The target was a carboxypeptidase regulatory-like domain-containing protein from Planctomycetota.

Target sequence: MRTLESLKMTKWNLIFGLSLGLLGCAPAQPTGDVIDTVPASGILTHKGAPIEFYQVLFFPKDSRPAMGVTDAEGRFTLGTNELGDGAVAGSHKVAVTWVGPPSTNPNEGMTEFTSPPPPKVKLDPKYSDPETSGLVLEVPESGSAELKVELP

Its site comprised a strand surface, including F59, M67 and V69, and the surrounding loops, among them those bearing R64, L83 and P101 to P116. The binder was a 65-residue minibinder.

Starting design: QKNYSKKFKRLFKEAQKINKGANLKYMMIYMKIAFEFAKKDPDDDFDEEEFKKFFLEKYKEYLNQ

Co-folded model of the target and the binder:
Amino acid sequence: MRTLESLKMTKWNLIFGLSLGLLGCAPAQPTGDVIDTVPASGILTHKGAPIEFYQVLFFPKDSRPAMGVTDAEGRFTLGTNELGDGAVAGSHKVAVTWVGPPSTNPNEGMTEFTSPPPPKVKLDPKYSDPETSGLVLEVPESGSAELKVELP
Amino acid sequence: QKNYSKKFKRLFKEAQKINKGANLKYMMIYMKIAFEFAKKDPDDDFDEEEFKKFFLEKYKEYLNQ
């Protein structure tokens, strides 16, 4: 069978090359990368109070980030490949950014884009960048529903 | 590669400008698109117009899935 010879990818194509490639039935369509994740959820607080409509990004060392958005109780569930499927295990740098409530515009995300209303509370801008936030959390290999992102 | 994380962050912010204010559903699509683009060339430089074209094509593709 002809392999995909068109693109020689990066060398950090770590290991998985051919370990089990010929299991039988090939999938009909290749899709984007699927990252191995564990359940990952928790709560975001600022000065002890939950804050709603903030995006939380968890940046692992060698993979794309996981993200979630907080609800009225400050709870978030992380997703990496799809909503709610978790995050890679390991250490993460965390960033927090205001995204505001969902738009009511039915064309939002297609041809029209609307800025959210401003947040009621301004966070220190350092929290919006994983390199300046100072927020580091571990996602255990067994997963966690009690990740605590606390902004003092 | 150390520049990979930095490039992805820049690309993700650029994607958010194209589709600002989008809810969490669209944010997952933006992350996938930025990641795919960043894999093409790990160097930190990228053409913003090239990314915008790539983003719009992939975004439509993901929405129609």
């Amino acid at each position: 069978m002809r392999t995909l010879e068109s693109l020689k990818m990066t060398k950090w194509n770590l290991i998985f090359g051919l370990s089990l490639g010929l299991l039988g039935c090939a999938p009909a369509q290749p899709t984007g990368d699927v990252i191995d994740t564990v359940p990952a959820s928790g709560i975001l607080t600022h000065k002890g109070a939950p804050i709603e409509f903030y995006q939380v990004l968890f940046f692992p060392k060698d993979s794309r980030p996981a993200m979630g958005v907080t609800d009225a109780e400050g709870r978030f569930t992380l997703g990496t490949n799809e909503l709610g499927d978790g995050a890679v295990a390991g250490s993460h740098k965390v960033a927090v950014t205001w995204v505001g409530p969902p738009s009511t515009n039915p064309n939002e995300g297609m041809t029209e884009f609307t800025s959210p209303p401003p947040p009621k509370v301004k966070l220190d801008p350092k929290y919006s960048d994983p390199e300046t936030s100072g927020l580091v959390l571990e996602v255990p290999e067994s997963g966690s529903a009690e990740l605590k992102v606390e902004l003092p | 590669q150390k520049n990979y994380s930095k490039k992805f962050k820049r690309l993700f912010k650029e994607a958010q400008k194209i589709n600002k204010g989008a809810n969490l559903k669209y944010m997952m699509i933006y992350m996938k698109i930025a990641f795919e683009f960043a894999k093409k060339d790990p160097d930190d430089d990228f053409d913003e117009e090239e990314f915008k074209k790539f983003f719009l094509e992939k975004y439509k593709e993901y929405l129609n899935q």

All structures were computed, and every effect on binding was predicted from those models rather than measured. In each round, a script made swaps in the incumbent, the best design so far. Swaps always refer to the binder, and target residues are identified as such.

## Round 1: M27I, K39M

Both swaps fell in helix 2. The starting design had no reliable pose, so neither old residue had known partners. The variant ranked worse and was dropped. It could not be placed reliably either, leaving no contacts to explain why.

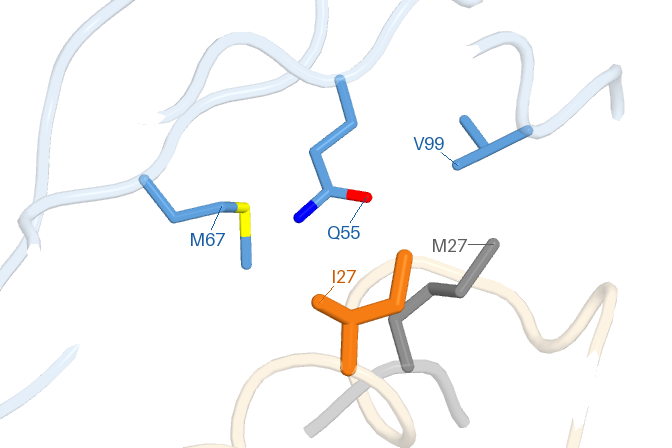
M27I near target Q55, M67 and V99, with the old side chain gray, the new one orange and target residues blue. In every panel, a dashed line is a polar contact in that particular model; the text counts only contacts that most of the models share.

## Round 2: N19Q, Y26W, M31K

These changed one loop residue and two in helix 2, again without known contacts. The calculation disfavored the trio. Placement remained uncertain, and the starting design stayed the incumbent.

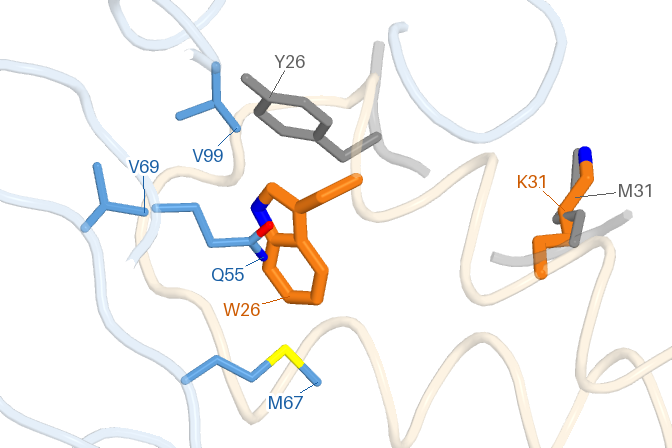
M31K and Y26W near target Q55, M67, V69 and V99, with the old binder laid onto the new pose.

## Round 3: A22R, F35D

Loop residue A22 and helix 2 residue F35, neither with established partners, both became charged. The design ranked far better and became the incumbent.

A credible pose emerged. R22 hydrogen-bonded to the backbone of target P101 and T114 and lay against S103 and P116. D35 formed a salt bridge with target R64, despite the like charge of target D33 nearby. Arginine suits exposed backbone carbonyls, and the two polar anchors plausibly fixed the orientation, though their shares were not separated.

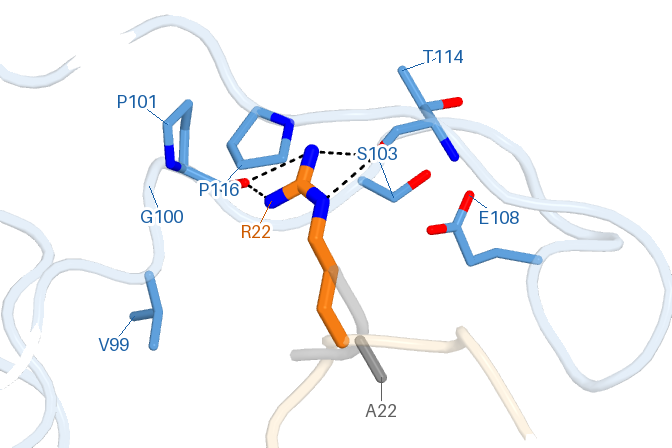
A22R among target P101, S103, E108, T114 and P116.

## Round 4: M28F, Q65L

M28 in helix 2 rested on target M67, G79, T80 and L83, while terminal Q65 hydrogen-bonded to target T31. The ranking held level, and neither swap was kept. F28 added target E82 and L65 moved to target M110, but the binder's hydrogen bonds to target T31 disappeared, perhaps offsetting the extra packing.

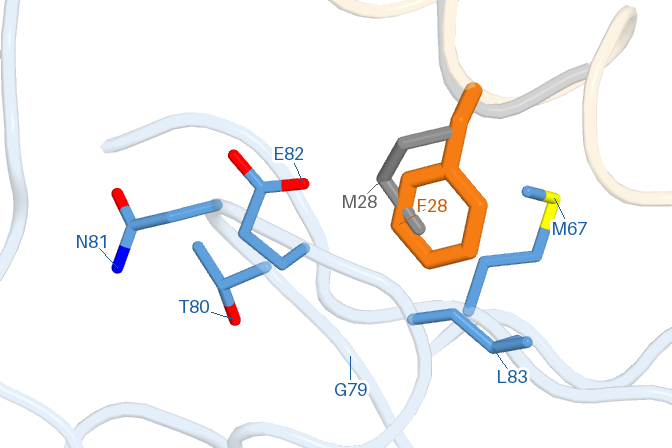
M28F beside target M67, G79, T80, E82 and L83.

## Round 5: L24E

L24 in helix 2 sat against target M67, V69 and L83. Glutamate was favored by the calculation and carried forward. It kept the same partners, while binder N23 gained a backbone hydrogen bond to target E108. Its own contacts did not explain the gain, though glutamate near a helix's start can stabilize it.

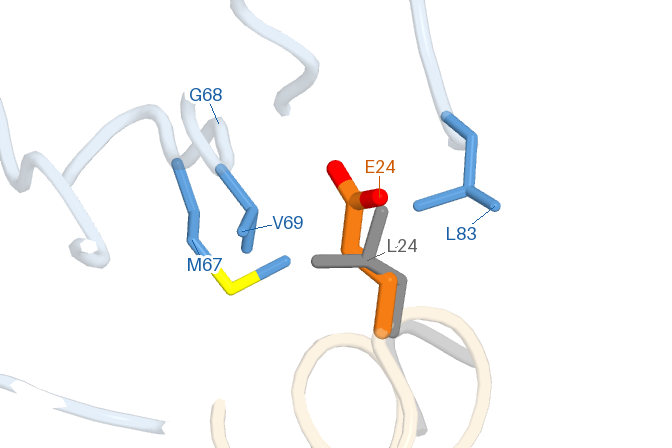
L24E beside target M67, G68, V69 and L83.

## Round 6: K9R, M27L, Y30K

K9 in helix 1 touched target F59 and P130 and paired with D129. In helix 2, M27 contacted target M67, and Y30 had no consistent partner. Together the swaps ranked better, giving a new incumbent.

R9 retained the packing, without the salt bridge in this model. L27 only grazed the strands, and K30 stayed free. The benefit may have been indirect, since binder N19 now reached target F113 and R22 gained another hydrogen bond to target T114.

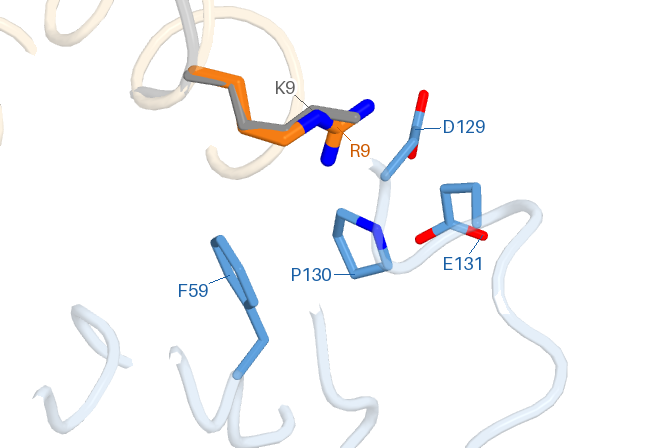
K9R near target F59, D129, P130 and E131.

## Round 7: Q1P, N19I, E24A

Terminal Q1 brushed target K61 and D62. N19 touched target F113 and hydrogen-bonded to the G109 backbone, and E24 lay on target M67 to V69 and L83. The calculation showed no preference, so the incumbent stood. P1 made no lasting contact, I19 touched only target G109, and A24 only L83, suggesting that the lost contacts were dispensable.

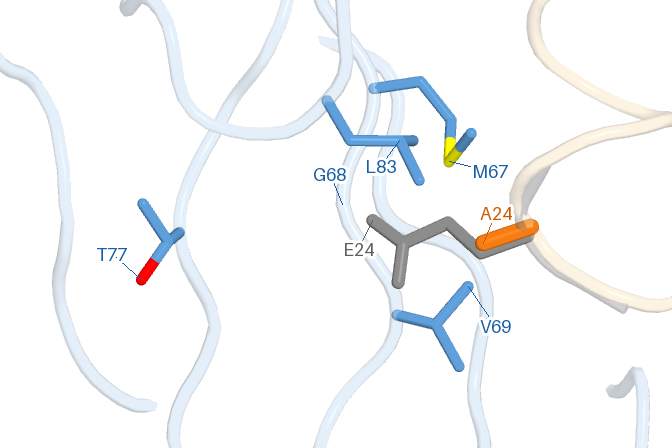
E24A near target M67, G68, V69 and L83.

## Round 8: R22Y, N23F

R22 hydrogen-bonded to target P101, E108 and T114, and its loop neighbor N23 to the target S103 backbone. The aromatic pair ranked far worse and was discarded. Y22 packed along target V99 to P101, S103 and P116 but kept only the P101 bond, while F23 touched only target P102. Ring packing apparently could not replace the polar network.

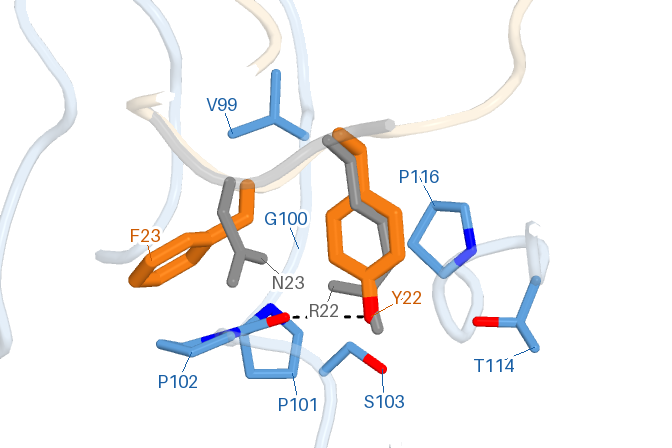
R22Y and N23F among target V99 to S103, T114 and P116.

## Round 9: F8W, Y26E

F8 in helix 1 rested on target F59 and P65. Y26 lay along target E108 and G109, hydrogen-bonding to the E108 backbone. The variant ranked about the same and was not adopted. W8 kept both partners, whereas E26 lost its contacts and faced the like charge of target E108. New contacts from binder R22 and M31 to target V99 and L57 may have compensated.

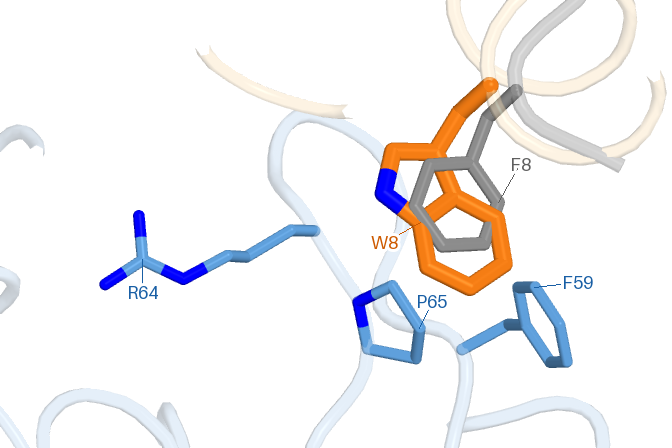
F8W beside target F59, R64 and P65.

## Round 10: K25V, Y59T

K25 in helix 2 skimmed target L83, and Y59 in helix 3 hydrogen-bonded to the target G109 backbone. This pair was disfavored, leaving the incumbent in place. V25 still skimmed target L83, but T59 only brushed M110. Threonine was probably too short to hold that loop, and binder R22 and N23 also lost some contacts.

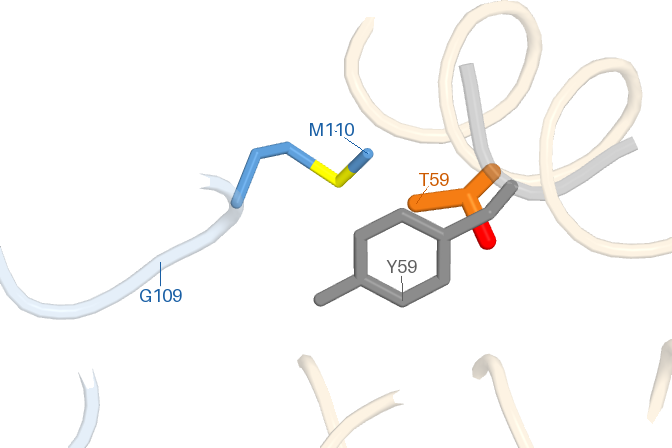
Y59T near target G109 and M110.

## Round 11: F8R, R9K, R22E

F8 and R9 covered target F59, P65 and P130, while R22 bonded into the target's P101 to T114 loop. The design ranked far worse and was rejected. It no longer had a dependable pose. Glutamate cannot donate arginine's hydrogen bonds, and R8 put charge where a ring had met a nonpolar patch, so either could have been responsible.

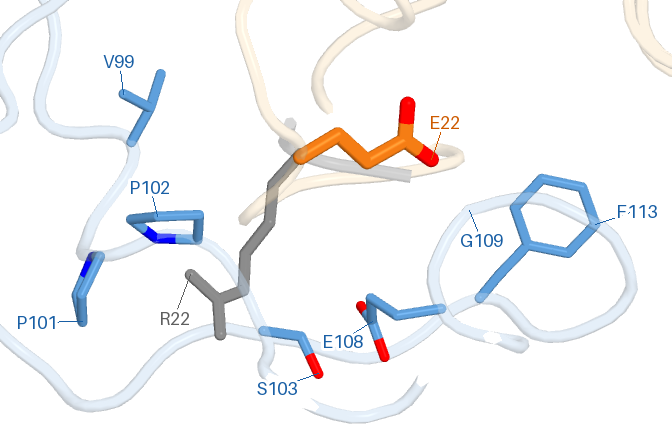
R22E near target P101, S103, E108 and F113.

## Round 12: Y4F, E24Y

Y4 in helix 1 touched target S63 and R64, and E24 lay on target M67 to V69 and L83. The calculation strongly disfavored the combination, which was dropped. F4 lost target R64. Y24 gained a hydrogen bond to the target M67 backbone but lost V69. The missing hydroxyl at 4 or the bulk at 24 may have been costly, though the contacts hardly explained so large a fall.

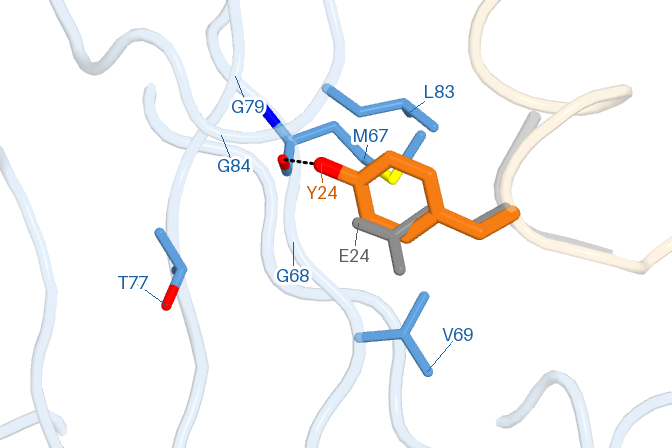
E24Y beside target M67, G68, V69 and L83.

## Round 13: R9Y, D35K

R9 lay on target F59 and P130, and D35 paired with target R64. The variant ranked worse and was not kept. Y9 hydrogen-bonded to the backbone of target S128, and K35 to that of P65 and T80. Even so, replacing a salt bridge with a positive charge beside target R64 was the likely cost.

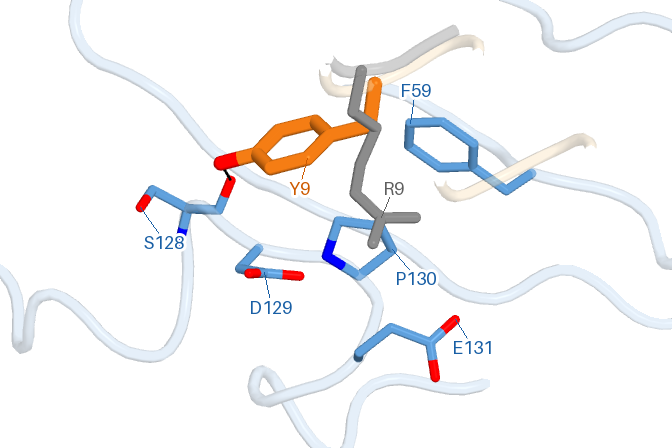
R9Y near target F59, S128, D129 and P130.

## Round 14: F12Y, M31I

F12 in helix 1 touched target Q55, and M31 in helix 2 sat on target P65 and M67. The calculation favored these swaps, and both entered the incumbent. Y12 hydrogen-bonded to target Q55, while I31 added R64 to the old partners. A hydroxyl matched to an amide and a snugger nonpolar fit could each have helped.

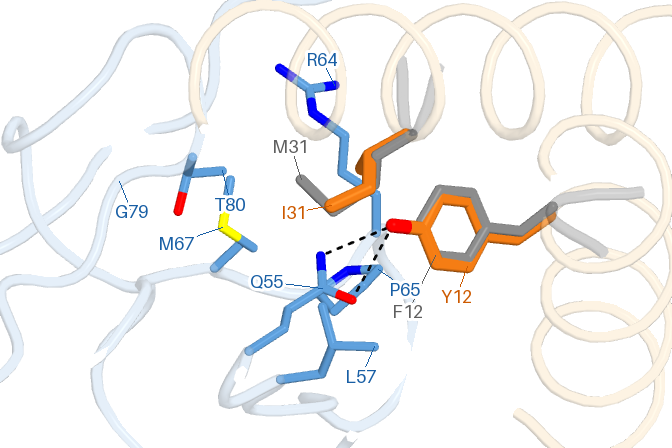
M31I and F12Y near target Q55, R64, P65 and M67.

## Round 15: F8V, R9W

F8 rested on target F59 and P65. R9 touched target F59 and P130 and, in this model, paired with D129. The ranking was essentially unchanged, as was the incumbent. V8 made only glancing contact, but W9 spread across target L57, F59 and S128 to P130, possibly making up for the smaller neighbor.

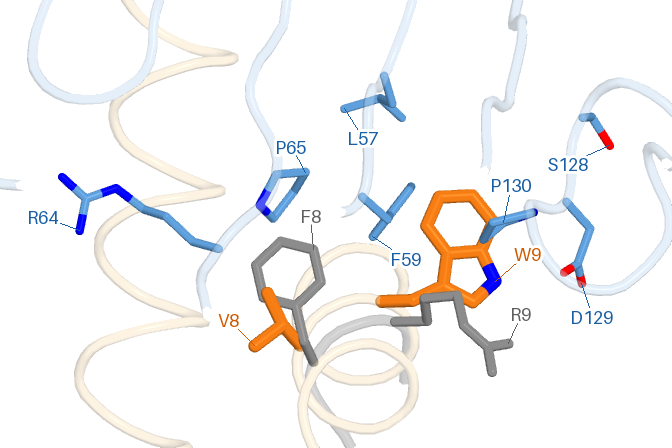
R9W and F8V near target L57, F59, P65 and P130.

## Round 16: K20G

Loop residue K20 leaned on target F113. Glycine was neither favored nor disfavored, and lysine stayed. G20 scarcely reached target E108 and F113, so the lysine's packing seemed to matter little.

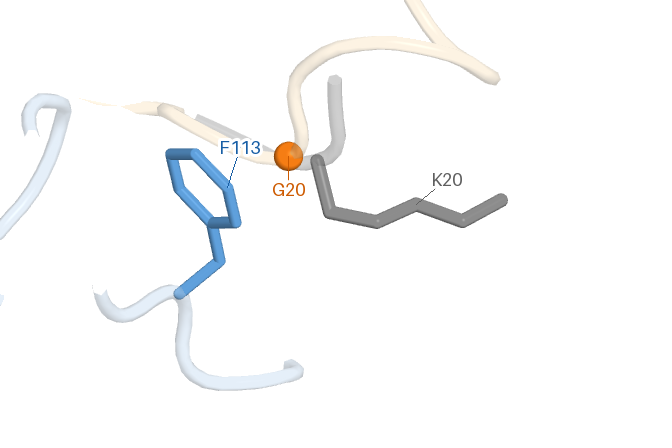
K20G beside target F113.

## Round 17: N23S

N23 touched target P102 and S103, hydrogen-bonding to the S103 backbone. Serine ranked level with it and was not adopted. S23 bonded to target E108 instead, apparently exchanging one polar partner for another.

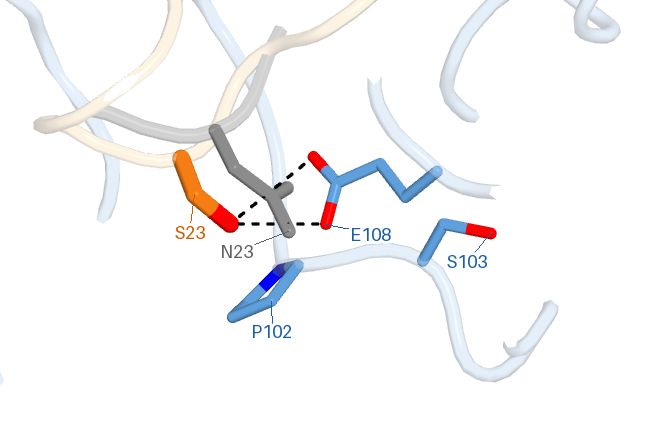
N23S near target P102, S103 and E108.

## Round 18: R9M, K20G

R9 contacted target F59, P130 and D129, and K20 touched target F113. The calculation rated the variant about equal to the incumbent, which remained. M9 preserved the packing without the salt bridge, and G20 again made little contact. Charge at 9 therefore appeared optional.

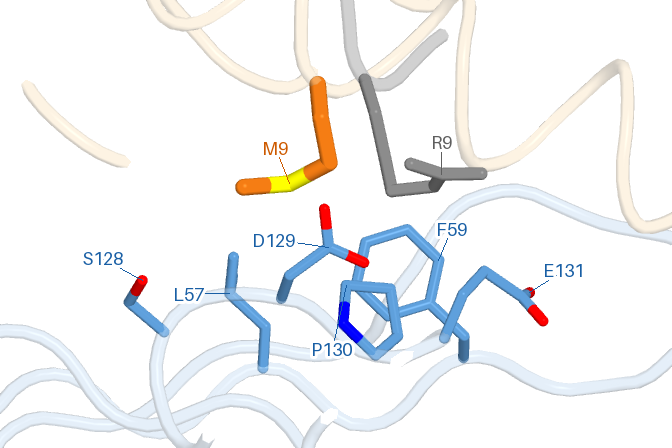
R9M near target F59, D129 and P130.

## Round 19: K25R, L63Y

K25 grazed target L83, and L63 in helix 3 grazed target G109 and M110. The ranking barely moved, and neither swap was retained. R25 remained peripheral, while Y63 settled onto target G109 and M110, suggesting little reward for extra packing at this edge.

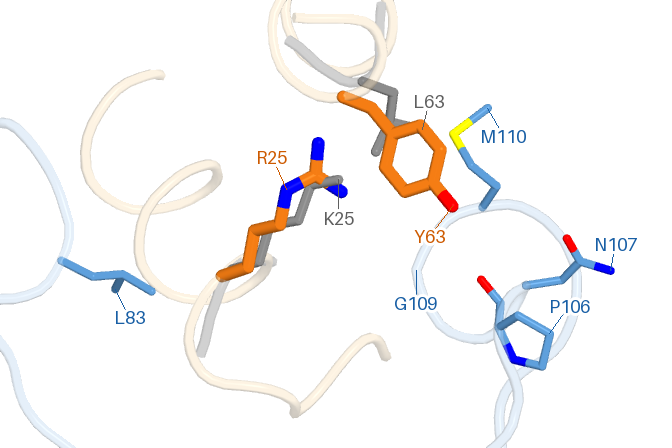
L63Y and K25R near target L83, G109 and M110.

## What the predictions favored

The best design overall came from round 14. It carried K9R, F12Y, A22R, L24E, M27L, Y30K, M31I and F35D, ranked far better than the start, and had a confidently predicted interface.

Final design: QKNYSKKFRRLYKEAQKINKGRNEKYLMIKIKIADEFAKKDPDDDFDEEEFKKFFLEKYKEYLNQ

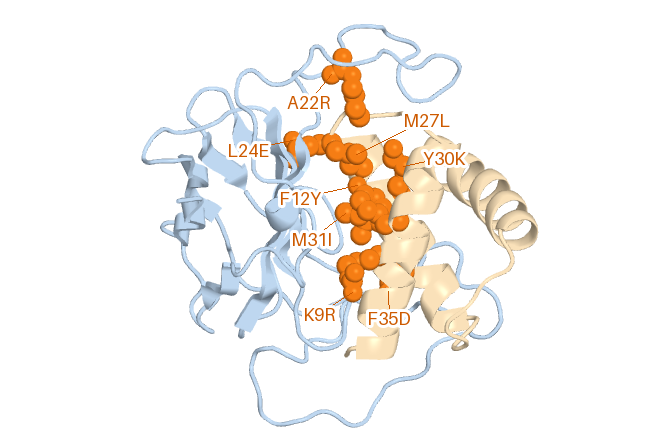
The final complex, with the target pale blue, the binder pale orange and side chains changed from the start as orange spheres.

The predictions favored two polar anchors on the binder: arginine at 22, donating hydrogen bonds to target P101 and T114, and aspartate at 35, opposite target R64. Between them, nonpolar L27, M28 and I31 covered target M67 and its neighbors. Binder positions 8 and 9 suited side chains able to pack around target F59. The favored design also had tyrosines at 4, 12 and 59 bonding to target R64, Q55 and G109, and glutamate rather than leucine at 24. Position 23 accepted either small polar residue tried, and 20 tolerated glycine.

The changes to avoid, all inferred from combined swaps, were losing arginine at 22, placing positive charge at 8 or 35, shortening Y59, and pairing Y4F with a bulky ring at 24.